# Tuning a minibinder against a Pseudomonas LprI-like domain protein

The binder covers a mostly helical surface on its target, a lysozyme inhibitor LprI-like N-terminal domain-containing protein from Pseudomonas. The patch includes a short loop, a helix bearing small side chains and glutamates, and a neighboring helix with a tyrosine. The binder is a helical protein of 93 residues.

Target sequence: MLRLHALSIGFLLPFALQAAAVDLNDISTRYEDCIRTNPQKLSAAAVCAEGASESAKKEMNRVYQRLYLKLQQTSQEDAQQLENAQKAWLIYRNEHCDMLGKYDGSPMYTICPMKLNIDRVAELQLLLDSGDQGF

Starting binder: MSTSFREAFDELLARMDGPFDARVRERLDPLPPAVKAFALEKLRAYLDRGGDPEKALDLLIVFAFYAKYGIKLSDPAALERYWDRRMAPHLRD

The two are predicted to dock like this:
């Protein structure tokens, strides 16, 4: 049973080598291209970041699901600890980015979660890649 | 004058075409009419003095992101405070 089904089951991607690294590079490149093709628009950062953030959320859900299942095969306690960490992280992201949007400006409602989602994918992927070291 | 403003704004919206523009429409369409009217009234003086309609639309989009994510849509004081802090400075030129 996957307790984070509310995060949307994205496309299931095994840890087949470069999949997560390609997705992160592709997401950043798509954001930069969106900015470059919409010069002089004050709205471009917000609009472009929202699209990239949505892509990063999908990738984060995919990596999380793989990591959870892999941990569950060796330790239910570690899988539960991952779930607890992810829930706390989601609360942090939402509260922090809402504060930045309110006080720093509306582009931060999408730029902030884009950056945090991308960073979280990398963190979860590192844990997934570390399977030989201790899980 | 308000007819001229509405015509210029509608013409600009009609020219929006493409993936960026589709996302913009997703943010503008759900806004309550009162919130849209608030933003358009603030932009009217800028446009009436010969301001750039594309800049006006761009600022409307920035405002729509704030209104969607950050404020209660029924809180006029929050709309005014955000507008004065973040939007009005772009209209001085």
């Amino acid at each position: 049973m996957l307790r984070l089904h509310a995060l949307s089951i994205g496309f299931l991607l095994p840890f087949a080598l470069q999949a997560a690294a390609v997705d992160l590079n592709d997401i950043s490149t798509r954001y930069e291209d969106c900015i470059r093709t919409n010069p002089q628009k004050l709205s471009a950062a917000a609009v472009c970041a929202e699209g990239a953030s949505e892509s990063a959320k999908k990738e984060m859900n995919r990596v999380y699901q793989r990591l959870y299942l892999k941990l569950q095969q060796t330790s239910q306690e570690d899988a539960q600890q991952l779930e607890n960490a992810q829930k706390a992280w989601l609360i942090y992201r939402n509260e922090h980015c809402d504060m930045l949007g309110k006080y720093d400006g509306s582009p931060m409602y999408t730029i902030c979660p884009m950056k945090l989602n991308i960073d979280r994918v990398a963190e979860l992927q590192l844990l997934l890649d570390s399977g030989d070291q201790g899980f | 004058m308000s007819t001229s403003f509405r015509e210029a704004f509608d013409e600009l919206l009609a020219r929006m075409d493409g993936p960026f523009d589709a996302r913009v429409r997703e943010r503008l369409d759900p806004l309550p009419p009162a919130v849209k009217a608030f933003a358009l009234e603030k932009l009217r003086a800028y446009l009436d003095r010969g301001g750039d309609p594309e800049k006006a639309l761009d600022l409307l989009i920035v405002f729509a992101f704030y209104a969607k994510y950050g404020i209660k849509l029924s809180d006029p004081a929050a709309l005014e405070r955000y507008w004065d802090r973040r939007m009005a400075p772009h209209l001085r030129d």

All structures and binding effects here come from computation, not experiment. Each round modifies the working design, meaning the best one so far.

## Round 1: Y66F/H90L

Binder Y66 rests against target S106 and Y109, and binder H90 against target L42. Y66F/H90L likely makes the binder neither tighter nor looser. The variant cannot be placed reliably, so its contacts are unknown, and the start remains the working design.

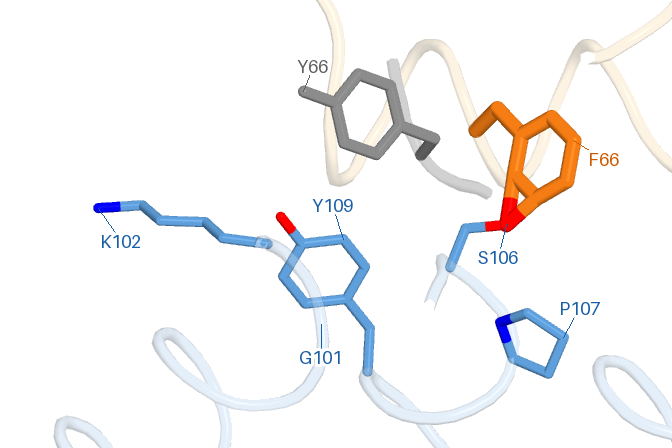
Y66F near target S106, P107 and Y109, with the old side chain gray, the new one orange and target residues blue. Each close-up shows one of several predicted models, with close polar atoms joined by dashes; the text counts only contacts that most of the models share.

## Round 2: R27E

R27, on binder helix 2, forms a salt bridge with target E50. With R27E, predicted binding is down, and arginine stays. No dependable pose emerges, but reversing the charge plausibly turns attraction into repulsion.

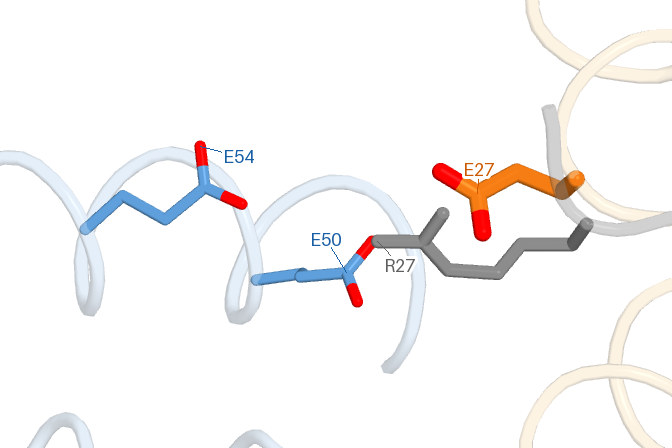
R27E laid onto the earlier pose, beside target E50 and E54.

## Round 3: I61S

I61, on binder helix 4, sits against target S43. After I61S, affinity will probably decrease, so the substitution is dropped. The new geometry is uncertain, though serine may be too small to fill the space isoleucine occupies.

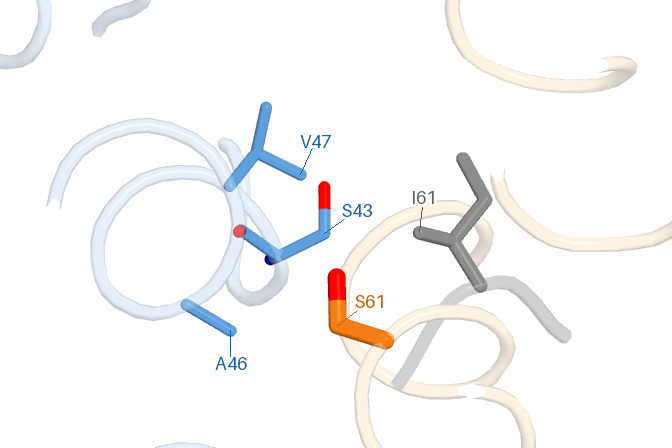
I61S laid onto the earlier pose, near target S43, A46 and V47.

## Round 4: Y66N

Asparagine replaces the binder ring lying against target S106 and Y109. The model suggests that Y66N leaves affinity where it was, and it is not kept. There is no trustworthy pose, but the ring apparently contributes little in this design.

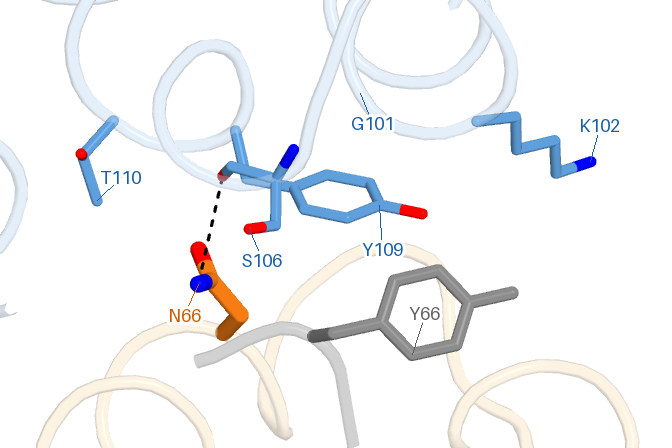
Y66N near target S106, Y109 and T110.

## Round 5: Y69L/R86Q

Binder Y69 hydrogen-bonds to target E50 and touches Y109 and T110, while binder R86 bonds to the target backbone at Y103 and D104. The complex bearing Y69L/R86Q is likely about as tight as before.

L69 still meets target Y109, and Q86 only grazes K102, G105 and S106. Binder Y66 gains hydrogen bonds to target T110 and the A46 backbone, which may offset the losses. Neither substitution is kept.

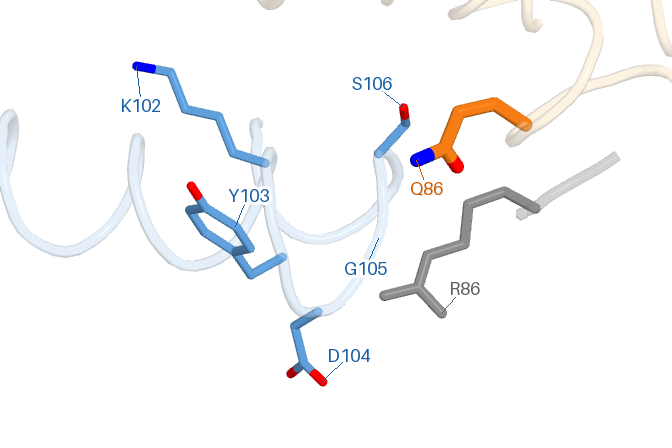
R86Q beside the target stretch from K102 to S106.

## Round 6: Y69M/H90V

Binder Y69 starts against target E50, Y109 and T110, and binder H90 against L42. Y69M/H90V likely makes little difference to binding, so the working design stands.

M69 retains target Y109, and V90 just brushes L42. Binder R23 loses its salt bridge to target E50, while binder V24 reaches V47 and Y66 bonds to the A46 backbone. Gains and losses may roughly cancel.

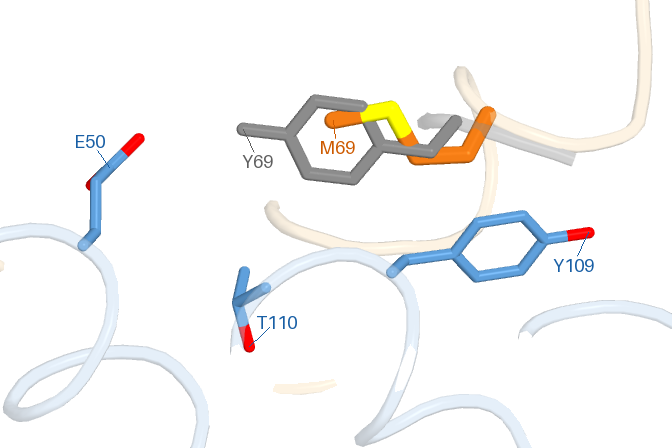
Y69M near target E50, Y109 and T110.

## Round 7: F20L/Y66F

Binder F20 lies among target N38, K41, A44 and V47, and binder Y66 against S106 and Y109. Predicted binding is flat with F20L/Y66F, and the pair is set aside.

F66 preserves the tyrosine's contacts, whereas L20 reaches only target V47. The contacts do not explain why that loss costs so little.

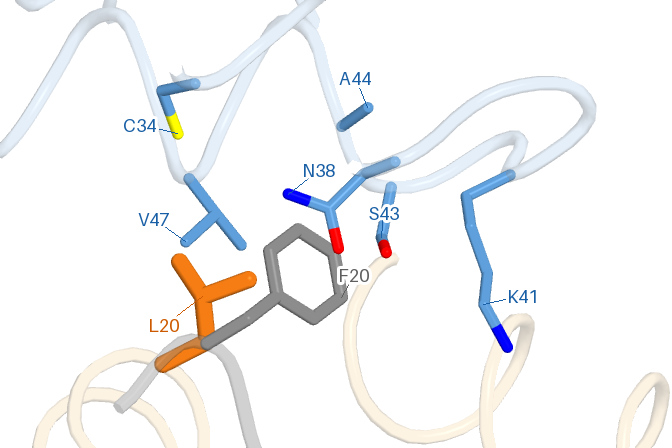
F20L among target N38, K41, A44 and V47.

## Round 8: R27F/I61W

Aromatics replace binder R27, which pairs with target E50, and I61, which touches target S43. With R27F/I61W, affinity will probably fall, and both are discarded.

The variant has no reliable placement. Losing the salt bridge or crowding S43 could be responsible, but the effects cannot be separated.

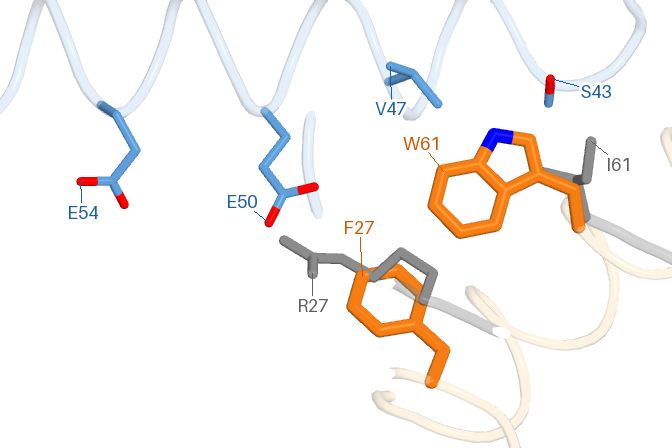
I61W and R27F near target S43, V47, E50 and E54.

## Round 9: P30R

P30, in binder helix 2, has no lasting contact with the target. The model suggests that P30R leaves affinity higher than before, and it joins the working design.

R30 makes no steady contact here either. However, binder Y66 now meets target A46 and hydrogen-bonds to T110, while binder Y69 gives up its bond to E50. Proline lacks the backbone NH used in helical hydrogen bonds, so replacing it may help the helix settle. A positive charge should also suit the nearby acidic surface.

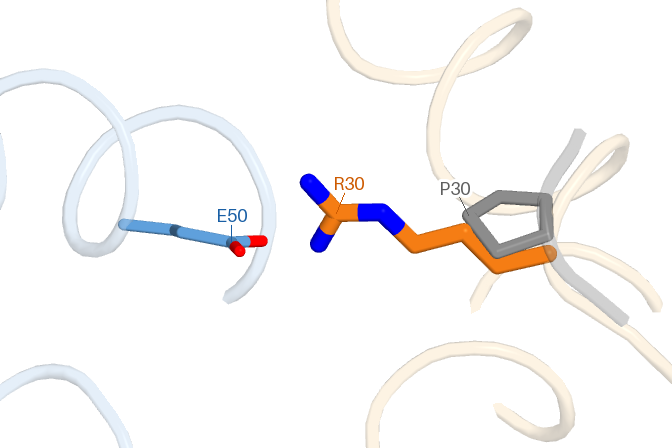
P30R near target E50, with the old binder laid onto the new pose.

## Round 10: F20I

Binder F20 now contacts target N38, K41 and V47. The complex bearing F20I is likely far looser, so phenylalanine stays.

No convincing pose is available. Isoleucine is shorter and branches next to the backbone, so it may fit poorly where leucine, alongside Y66F, is tolerated in the starting design.

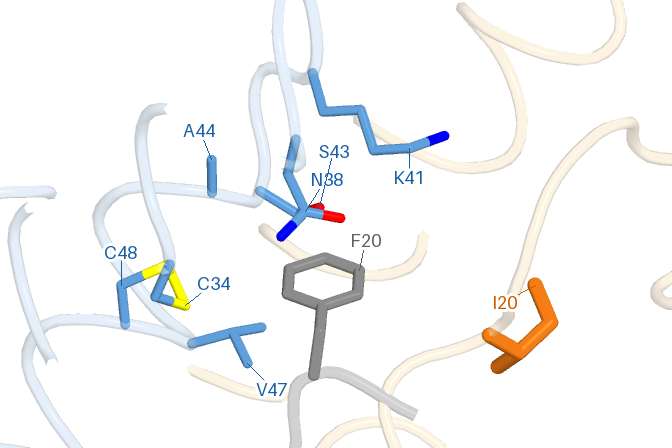
F20I laid onto the earlier pose, among target N38, K41, A44 and V47.

## Round 11: F5R

F5, on binder helix 1, makes no consistent target contact. F5R likely makes a tighter binder and is carried forward with P30R.

R5 also stays off the target, so direct contacts offer no explanation. Arginine might simply suit this part of the binder's own fold better.

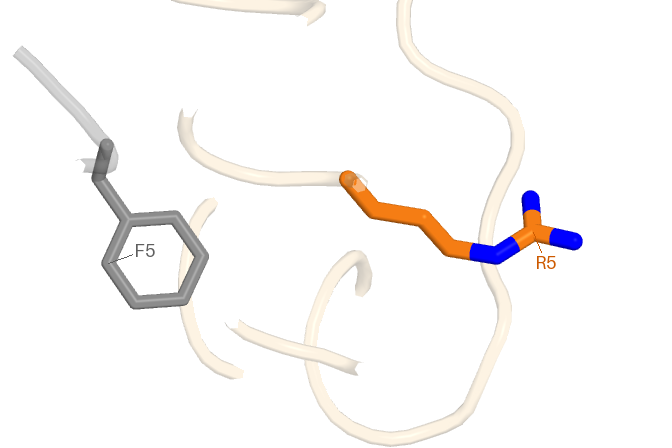
F5R with the old binder laid onto the new pose and no target residue close enough to draw.

## Round 12: F65L

F65, on binder helix 4, covers target A46, V47 and E50. With F65L, computed binding is sharply down, and the substitution is rejected.

L65 keeps A46 and V47 but misses E50. Binder F20 also loses target A44 and C48, and binder R23 loses V47. The broad ring probably helps seat helix 2 as well as its own helix.

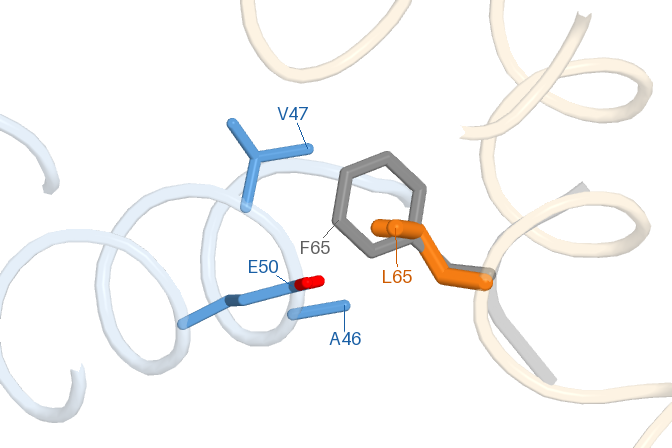
F65L against target A46, V47 and E50.

## Round 13: P32D/Y69R

Binder P32 is a loop residue without a regular target partner, while Y69 leans on target Y109. After P32D/Y69R, affinity will probably decrease, and neither is retained.

R69 keeps Y109 and adds a salt bridge to target D98, while D32 remains unengaged. These contacts do not account for the decline. A floppier loop or the cost of stripping water from arginine could outweigh the new bridge.

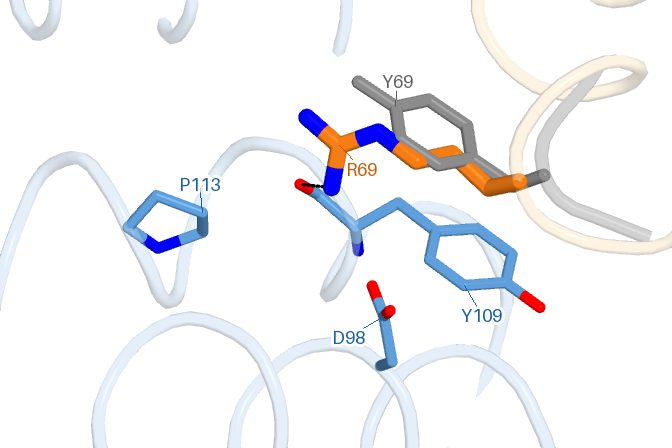
Y69R near target D98, Y109 and P113.

## Round 14: I61M

Binder I61 still rests on target S43. The model suggests that I61M leaves affinity lower, so the working design is unchanged.

M61 touches S43 too, and binder R23 gains a salt bridge to target E54. But binder F20 loses target C34 and C48, and binder V24 loses V47. The longer side chain may nudge helix 2 out of position.

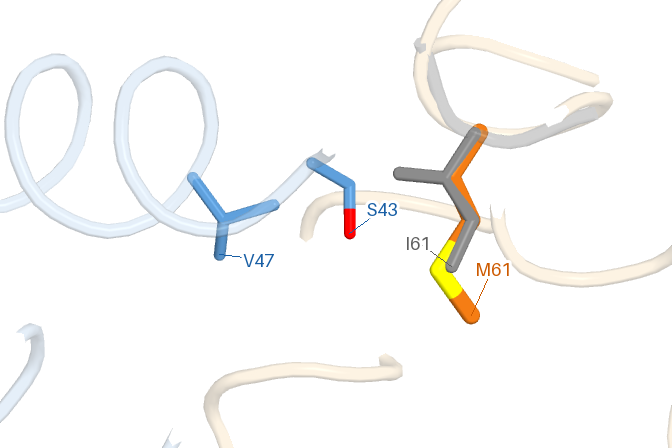
I61M beside target S43 and V47.

## Round 15: Y66F

Binder Y66 now nestles against target A46, S106, P107 and Y109, hydrogen-bonding to T110 and the A46 backbone. The complex bearing Y66F is likely much looser, and tyrosine stays.

F66 keeps the packing but cannot make those bonds, and binder F20 and R23 lose some contacts. The hydroxyl probably matters now because it has partners. It has none on the target in the starting design, which would explain the tolerance in rounds 1, 4 and 7.

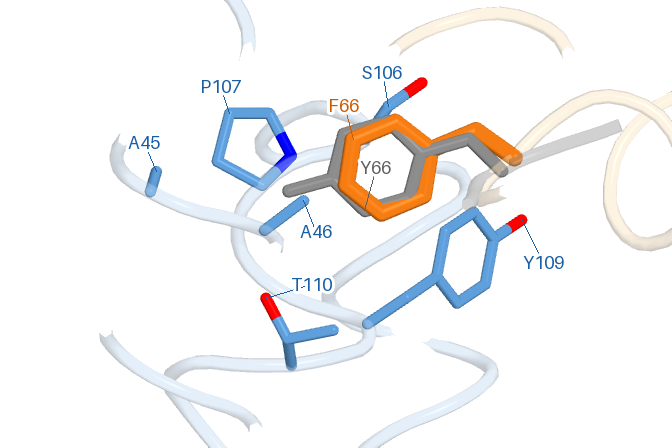
Y66F among target A46, S106, P107, Y109 and T110.

## Round 16: I61T/R86H

Binder I61 contacts target S43, and binder R86 now hydrogen-bonds to target S106. I61T/R86H likely makes the binder tighter, and both enter the working design.

T61 stays on S43, while H86 has no steady partner. Binder R23 gains a salt bridge to target E54, and binder Y66 loses its bond to the A46 backbone. Threonine retains the beta branch that serine and methionine lack, which may suit this spot, but neither substitution can be credited alone.

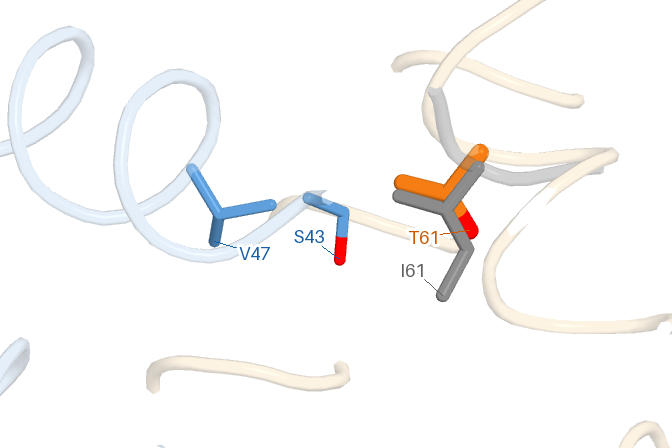
I61T beside target S43 and V47.

## Round 17: F20M

Binder F20 is surrounded by target C34, N38, K41, A44, V47 and C48. With F20M, predicted binding is down, and phenylalanine is retained.

M20 touches only target V47 and G51, and binder R23 loses its salt bridge to E54. A flexible chain probably fills this hollow less well than a flat ring.

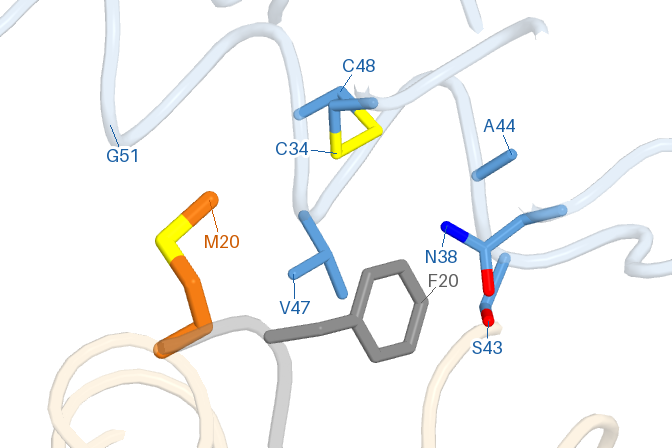
F20M among target C34, N38, A44, V47, C48 and G51.

## The resulting design

The best design overall comes from round 16 and carries F5R/P30R/I61T/R86H. It is predicted to bind far better than the start, with a confidently modelled interface.

Final binder: MSTSRREAFDELLARMDGPFDARVRERLDRLPPAVKAFALEKLRAYLDRGGDPEKALDLLTVFAFYAKYGIKLSDPAALERYWDRHMAPHLRD

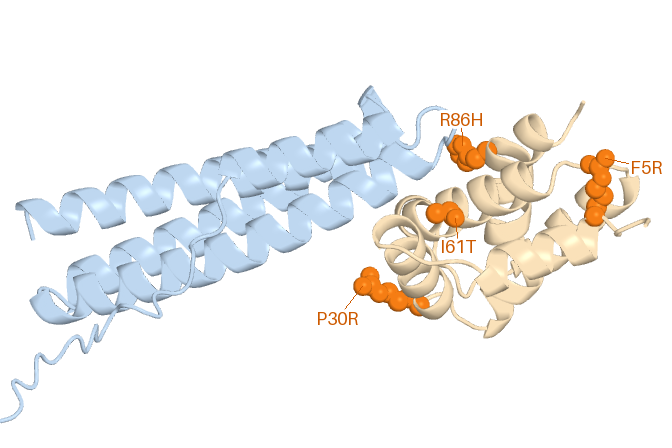
The final complex, with the target pale blue, the binder pale orange and side chains that differ from the start as orange spheres.

## What this target wants from a binder

The predictions favor an aromatic core at the interface. Binder F20 fills the hollow lined by target C34, A44, V47 and C48, F65 spans A46, V47 and E50, and Y66 offers its hydroxyl to T110. Once these residues are seated, even conservative replacements are predicted to be costly.

Around that core, the models favor positive charge facing the target's glutamates: in the final complex, binder R27 and R30 pair with E50, and R23 with E54. At target L42 and S43, binder D58 supplies hydrogen bonds and V62 supplies packing, though neither is varied here. Binder position 61 appears to prefer a compact, beta-branched residue, while position 69 seems to accept several hydrophobic side chains against target Y109.

On the binder, the predictions argue against negative charge at 27, proline at 30, and serine or long side chains at 61. They also caution against assuming that a position tolerant in one design stays tolerant once its contacts shift.